# Mutating a nanobody against an Aquificota cupin

The target was a cupin from Aquificota: MAQVVSTQEREFSPLSPTKKVLLNQEGLRSILFCLKEGQRIPLHTSPYRVITLVLSGRGMFFLGSEENSVELKEGDYVFYERQEPHGFYALEDMVVLAFVF

The starting nanobody, numbered sequentially rather than by an antibody scheme, was: AVQLQASGGGFVQPGGSLRLSCAASGFTFPIDNMGWFRQAPGKEREFVSYINAYGFFKYYEDSVKGRFTISRDNSKNTVYLQMNSLRAEDTATYYCAALVFLEGRDGFDLEYYWGQGTQVTVSS

Here is the predicted structure of the unmutated complex.
């Protein structure tokens, strides 16, 4: 059954990224991250495929390693395969929507 | 067991300086952002400053900007707060905090660790 989900409730924290699960169904989650400038989701792996979409701001997105990173801005997204190391840090206050499937 | 050991508090006259430090130990995962909060009696704990894992993004609450400087030494897992031009309203218990990413259901989880506070008292 369809579910309507909003990304407009955006909460930032002065110490850390915030993480809010917006949709949690079997085989699919969506997660909203809000990062103040300089905050990071460190390089890590996941057994799932991941799409990360920038809703606001801009940041550096890790493509397998921190040395292989690219700047993404509002409207850009990146797809990661299972077990592909990924992460990102904010170059300015940034909102990221992740789909994990 | 994860521990954050804050030190460097004390009594100081207005206009004086103190340097706080907070050493982290017992972490099995890398420490990310670190920062300082403070709480005066009868008030809510308030943000003072934080520094990112790379050490070059630093943020300060407006009332301390220009007077306080945060820094970190990642080889010692230690964060510092240099407090200059201290005022009576800076009197508070100062707490350090560290963000750690742990393995969890989503591939990782976010956990905030707080140290024991160190008292700073600024009085004429």

Every structure and binding outcome here was computed, and none came from an experiment.

## Phe57Leu and Tyr112Phe

The first mutant combined Phe57Leu in CDR2 with Tyr112Phe in CDR3 and gave a predicted loss. Phe57 had rested against target Glu37 and Gly38, while Tyr112 had covered target Leu15 and Ser16 and hydrogen-bonded to the serine. The mutant could not be placed reliably on the target, and either the missing ring or the missing hydroxyl might have been responsible.

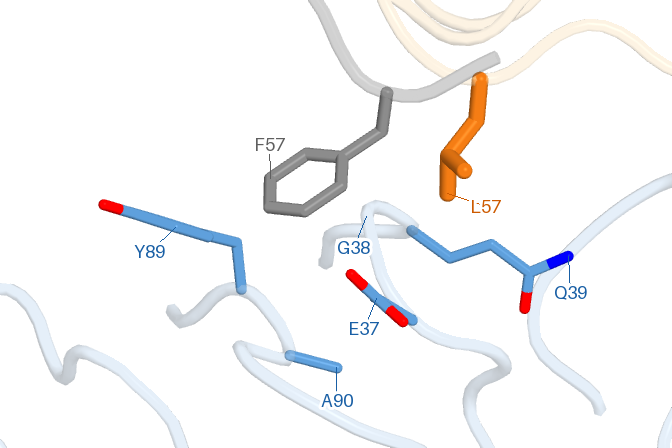
Phe57Leu near target Glu37 and Gly38, with the old side chain gray, the new one orange and target residues blue. Here and below, any dashes link polar atoms that lie close in one sampled model; the description keeps to bonds found in a majority of the models.

## Phe101Leu and Asp109Glu

Phe101Leu and Asp109Glu, both in CDR3, left computed binding about level and were not kept. Leu101 retained target Pro42 but lost Ile41, and Glu109 had no stable partner where aspartate had grazed target Lys19. Binder Leu110 gained contact with target Pro17, which may have offset the smaller side chain at 101.

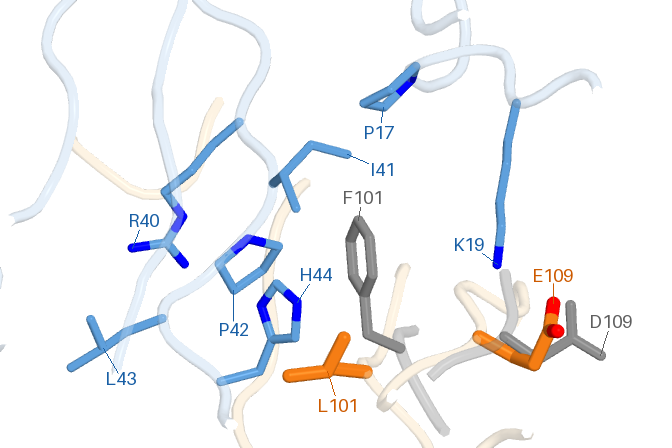
Phe101Leu and Asp109Glu with target Lys19, Ile41 and Pro42.

## Arg105Glu

Arg105Glu made no appreciable difference to predicted affinity, so the parent sequence stayed. Both side chains at this CDR3 position only brushed target Arg29 and Tyr48, which probably explains why a charge reversal was tolerated. Binder Tyr59 lost some contact with target Glu37 at no evident cost.

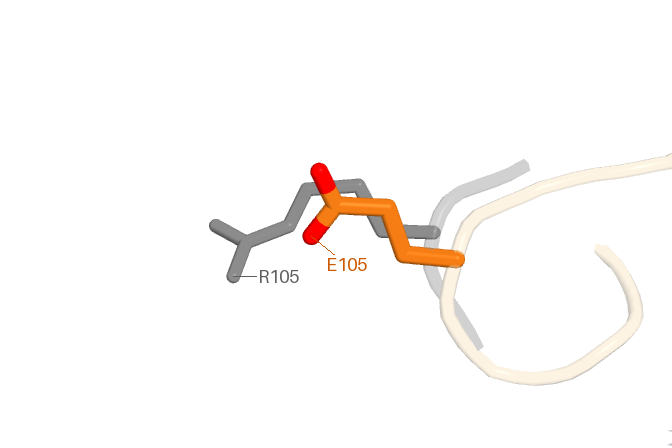
Arg105Glu, with no target residue near enough to draw.

## Asn33Val and Phe57Val

Computed binding went down with Asn33Val in CDR1 and Phe57Val in CDR2, and no dependable pose emerged. Asn33 had only skimmed target Leu15, Gly38 and Gln39, whereas Phe57 had lain against Glu37 and Gly38. Both mutants that shrank Phe57 had now fared worse, suggesting that its broad ring was useful, although neither tested it alone.

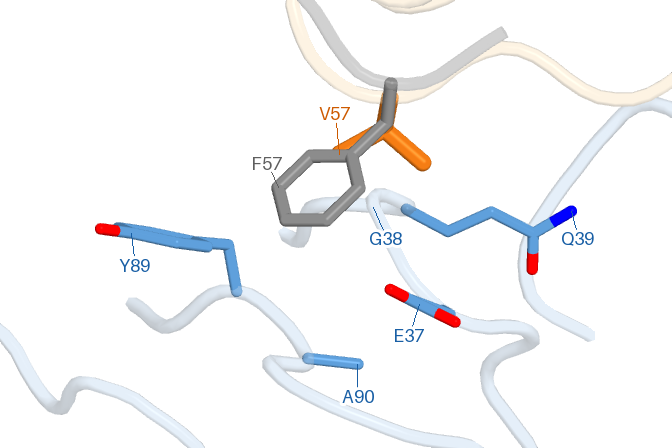
Phe57Val overlaid on the parent's pose, near target Glu37, Gly38 and Tyr89.

## Asp109Glu and Leu110Phe

Pairing Asp109Glu with Leu110Phe in CDR3 brought a predicted gain, and this mutant became the parent sequence. Leu110 had hardly reached target Pro17, but phenylalanine spread across Ser16, Pro17, Ile41 and Pro42. Aromatic rings sit well against proline and aliphatic side chains. Since Glu109 made no lasting contact, the ring was the likelier contributor, though the mutations were not separated.

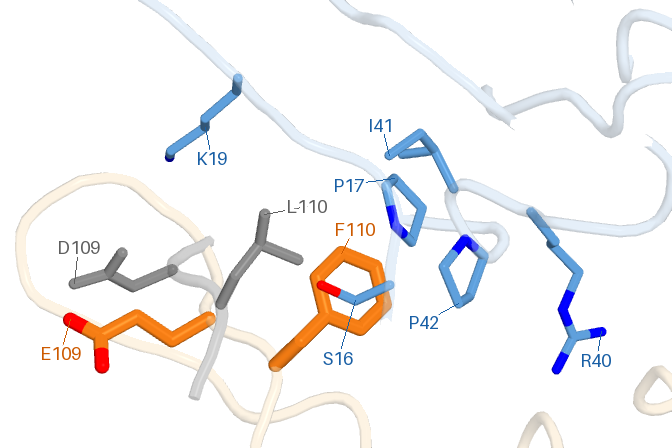
Leu110Phe and Asp109Glu among target Pro17, Lys19, Ile41 and Pro42.

## Tyr112Ile

Tyr112Ile was expected to enhance affinity and was carried forward. Isoleucine gave up the tyrosine's hydrogen bond to the backbone of target Leu15 but kept nonpolar contact with that residue. Binder Asn33 now touched Leu15 and bonded to its backbone, and binder Asp32 settled against target Arg40. The smaller CDR3 side chain may have let CDR1 sit closer.

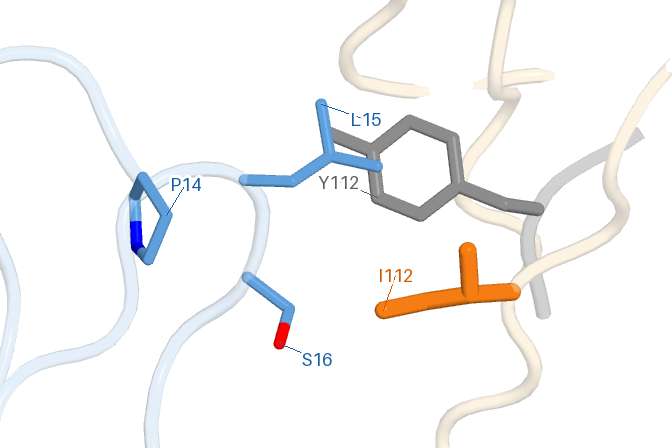
Tyr112Ile beside target Pro14, Leu15 and Ser16.

## Arg105Glu revisited

In this parent sequence, Arg105Glu again left computed binding essentially unchanged and was set aside. Arg105 had by now come to lie against target Arg29, placing like charges together. Glutamate removed that repulsion but formed no stable contact, so the relief and the lost packing may have cancelled.

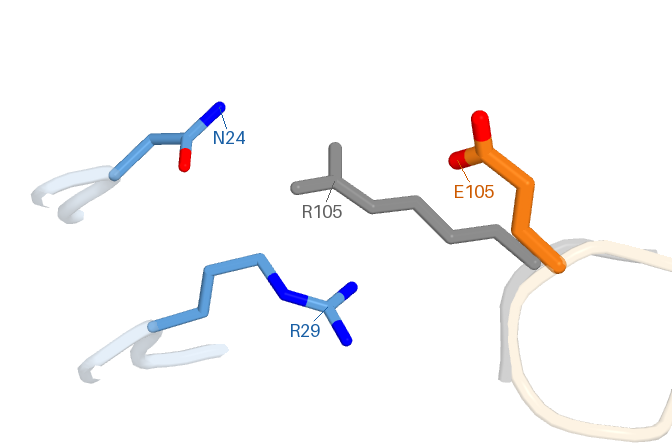
Arg105Glu with target Asn24 and Arg29.

## Leu99Asp

Leu99Asp in CDR3 caused a large predicted loss. Leucine had leaned on target Ser16; aspartate touched both Leu15 and Ser16 and even hydrogen-bonded to the serine. Among other shifts, binder Tyr50 lost target Pro14. Stripping water from a carboxylate is costly, and a hydrogen bond without a positive partner probably could not repay that cost.

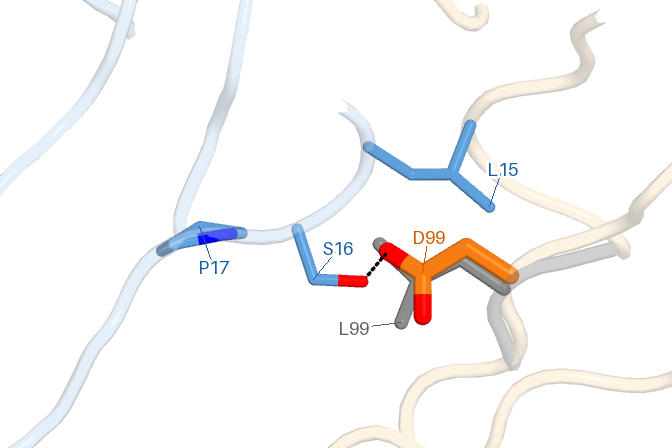
Leu99Asp facing target Leu15, Ser16 and Pro17.

## Tyr50Asp and Asp106Gln

Together, Tyr50Asp in CDR2 and Asp106Gln in CDR3 were expected to reduce affinity. Tyr50 had contacted target Pro14, Gln39 and the Glu37 backbone, whereas aspartate engaged Leu15. Gln106 exchanged salt bridges with target Lys19 and Arg29 for a backbone hydrogen bond to Arg29. Losing either the aromatic surface or the charge pairing could account for the result.

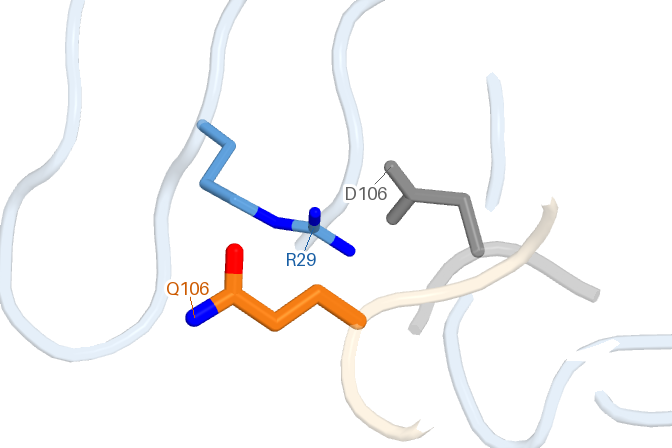
Asp106Gln near target Arg29, with the parent overlaid on the mutant's pose.

## Tyr50Phe and Asn52Tyr

Computed binding fell sharply with Tyr50Phe and Asn52Tyr, and the mutant's placement was uncertain. These CDR2 residues had hydrogen-bonded to the target backbone, Tyr50 at Glu37 and Asn52 at Gly38. Phenylalanine lacks the hydroxyl, and tyrosine is much bulkier than asparagine, so lost bonding, crowding or both may have unseated the loop.

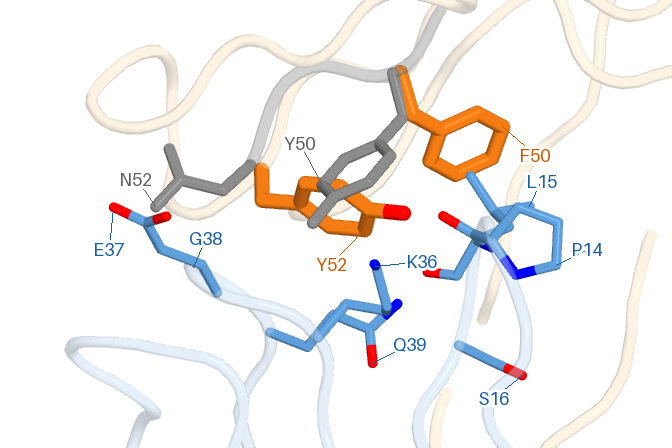
Tyr50Phe and Asn52Tyr overlaid on the parent's pose, by target Pro14, Glu37 and Gly38.

## Leu99Glu and Ile112Glu

A large predicted loss followed Leu99Glu and Ile112Glu in CDR3. Both glutamates kept their predecessors' partners, target Ser16 and Leu15 respectively, and Glu99 added a hydrogen bond to Ser16. As with Leu99Asp, keeping contact was not enough, probably because charge had been pressed against an uncharged stretch of the target.

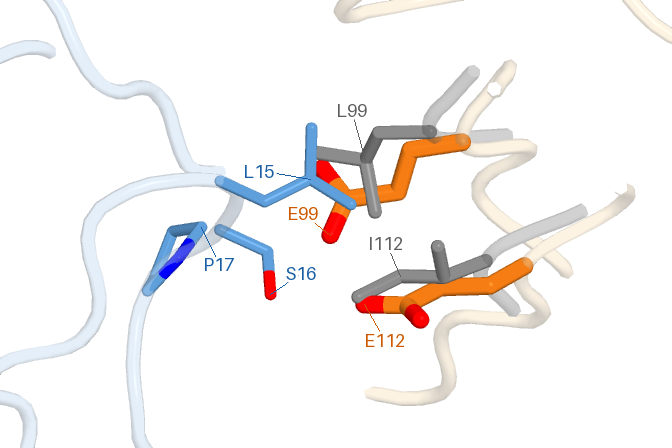
Leu99Glu and Ile112Glu along target Leu15, Ser16 and Pro17.

## Asn33Glu and Gly35Arg

The CDR1 mutations Asn33Glu and Gly35Arg were expected to reduce affinity greatly. Asn33 had touched target Leu15 and bonded to its backbone, with Gly35 just within reach of the same leucine. Glutamate cannot donate a side-chain hydrogen bond as asparagine can, and arginine needs far more room than glycine. Without a trustworthy pose, both explanations remained tentative.

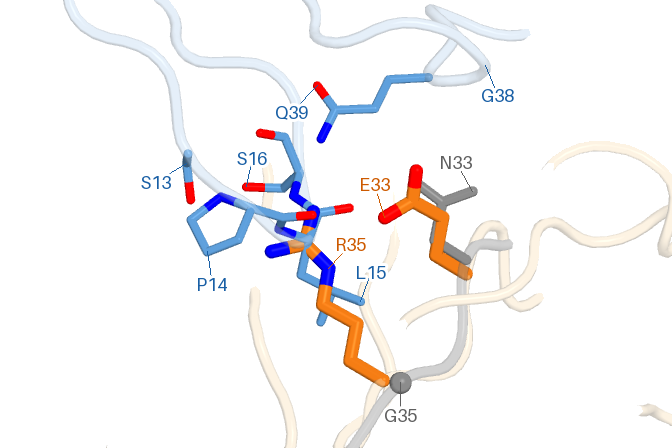
Asn33Glu and Gly35Arg overlaid on the parent's pose, near target Leu15, Gly38 and Gln39.

## Asp32Glu and Ala53His

Computed binding went up with Asp32Glu in CDR1 and Ala53His in CDR2, and both entered the parent sequence. The longer Glu32 preserved the salt bridge to target Arg40 and reached Pro42, while His53 lay against Arg40, which alanine had scarcely met. Binder Phe101 and Glu103 also gained contact with target His44. Fuller coverage around Arg40 plausibly helped, though each mutation's share was unknown.

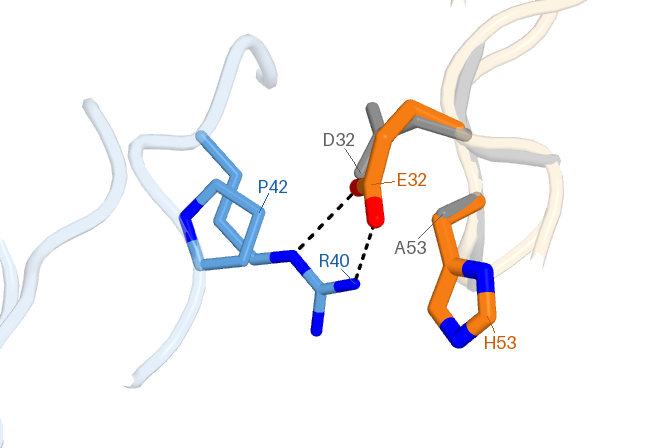
Asp32Glu and Ala53His around target Arg40 and Pro42.

## Leu102Ile

Leu102Ile was neutral in the predictions and was not adopted. Neither side chain at this CDR3 position held a contact with the target, so exchanging one isomer for the other presumably had little to affect.

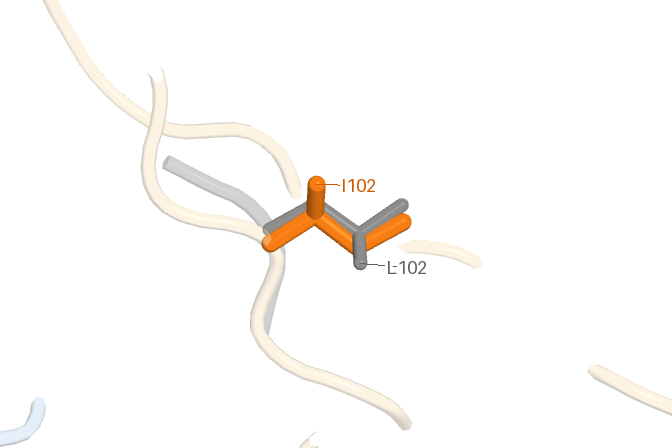
Leu102Ile, with no target residue within drawing range.

## Phe108Trp

Phe108Trp in CDR3 produced a predicted loss. Tryptophan kept the phenylalanine's contacts with target Lys19, Phe33, Ile41 and His44 and added a hydrogen bond to His44. The contacts therefore did not explain the decline, although the larger ring may have fitted less comfortably.

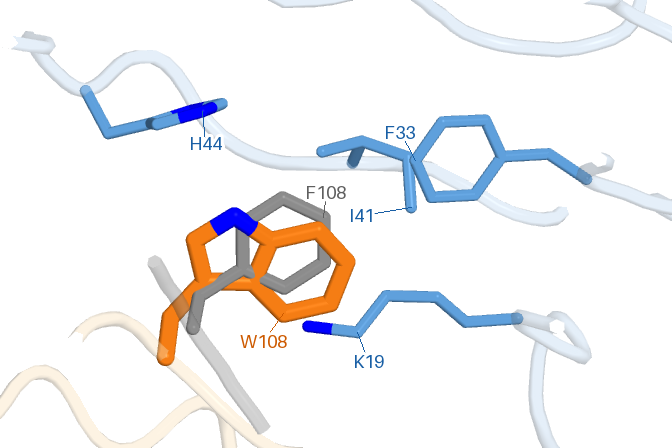
Phe108Trp among target Lys19, Phe33, Ile41 and His44.

## Phe56Asp and Leu99Asn

With Phe56Asp in CDR2 and Leu99Asn in CDR3, computed binding went down. Asp56 hydrogen-bonded to target Tyr89 where phenylalanine had lacked a regular partner, and Asn99 still met target Leu15 and Ser16. Every polar replacement of Leu99 had now accompanied a loss, suggesting a need for nonpolar character there, though Asp56 could also have contributed.

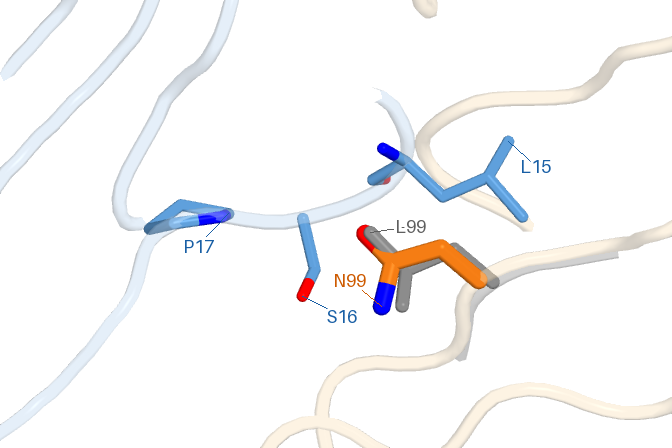
Leu99Asn next to target Leu15, Ser16 and Pro17.

## Asn52Asp

Asn52Asp in CDR2 yielded a predicted gain and joined the parent sequence. Aspartate stayed against target Gly38 but hydrogen-bonded to Tyr89 instead of the Gly38 backbone. Binder Asn33 switched from the target backbone at Leu15 to that at Gly38, and binder Tyr50 took over the Leu15 bond. A change of charge at nearly constant size seemed to allow a more favorable hydrogen-bond network.

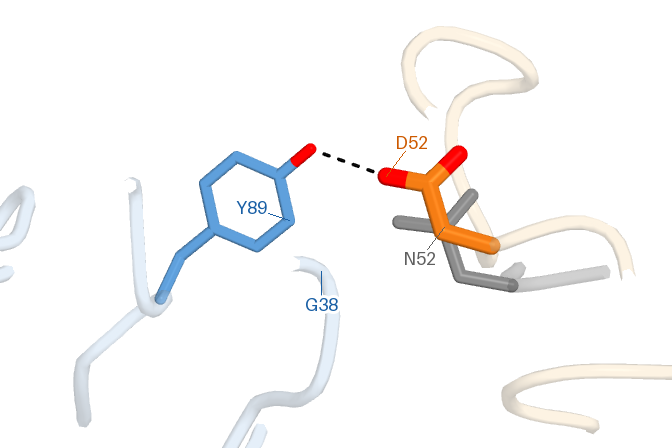
Asn52Asp with target Gly38 and Tyr89.

## Phe56Ser and Phe110Leu

Phe56Ser in CDR2 with Phe110Leu in CDR3 sent computed binding steeply down. Position 56 only grazed target Tyr89 before and after, but Leu110 held just target Pro17, losing Ile41 and Pro42. The newly formed bonds from binder Asn33 and Tyr50 also disappeared. This mirrored the earlier gain with Leu110Phe and pointed to that ring, although neither mutant isolated it.

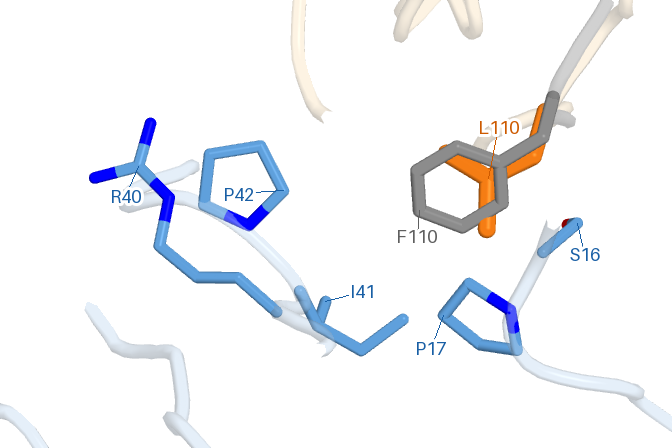
Phe110Leu beside target Pro17, Ile41 and Pro42.

## The final design

The best design carried Asp32Glu, Asn52Asp, Ala53His, Asp109Glu, Leu110Phe and Tyr112Ile. It showed a large predicted gain over the start, with a confidently modelled interface.

Its sequence was: AVQLQASGGGFVQPGGSLRLSCAASGFTFPIENMGWFRQAPGKEREFVSYIDHYGFFKYYEDSVKGRFTISRDNSKNTVYLQMNSLRAEDTATYYCAALVFLEGRDGFEFEIYWGQGTQVTVSS

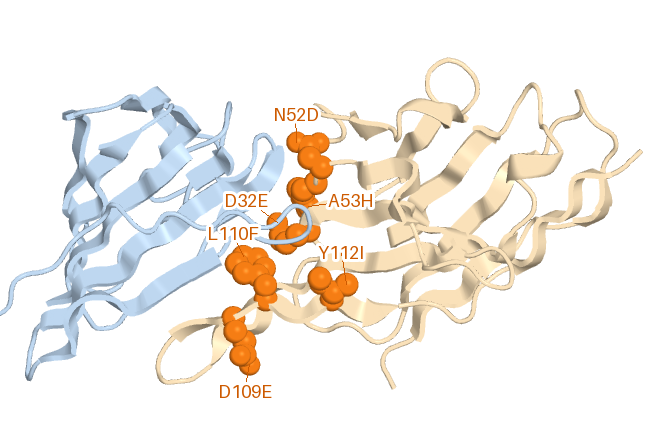
The final complex, with the target pale blue, the binder pale orange and the mutated side chains as orange spheres.

## What this target wants from a binder

The predictions favored a nonpolar CDR3 face: phenylalanine at 110 across target Pro17, Ile41 and Pro42, and phenylalanine rather than tryptophan at 108 against target Phe33, Ile41 and His44. Aliphatic Leu99 and Ile112 suited the target's Leu15 and Ser16 loop, which binder Phe37 also touched.

In CDR1 and CDR2, they favored Glu32, His53 and Tyr54 around target Arg40, a compact aspartate at 52 bonding to target Tyr89, and Asn33 and Tyr50 bonding to the target backbone. Aromatic Phe57 and Tyr59 covered the region around target Glu37.

The changes to avoid were charge near target Leu15 and Ser16, most clearly at binder position 99, and extra bulk at 108. Paired mutations also argued, less directly, against enlarging binder positions 35 or 52, replacing Tyr50 or Asp106, or removing the rings at 57 and 110. The substitutions tried at 102 and 105 offered little. An added hydrogen bond did not by itself raise computed binding, which appeared to depend more on matching each side chain's size and polarity to its surroundings.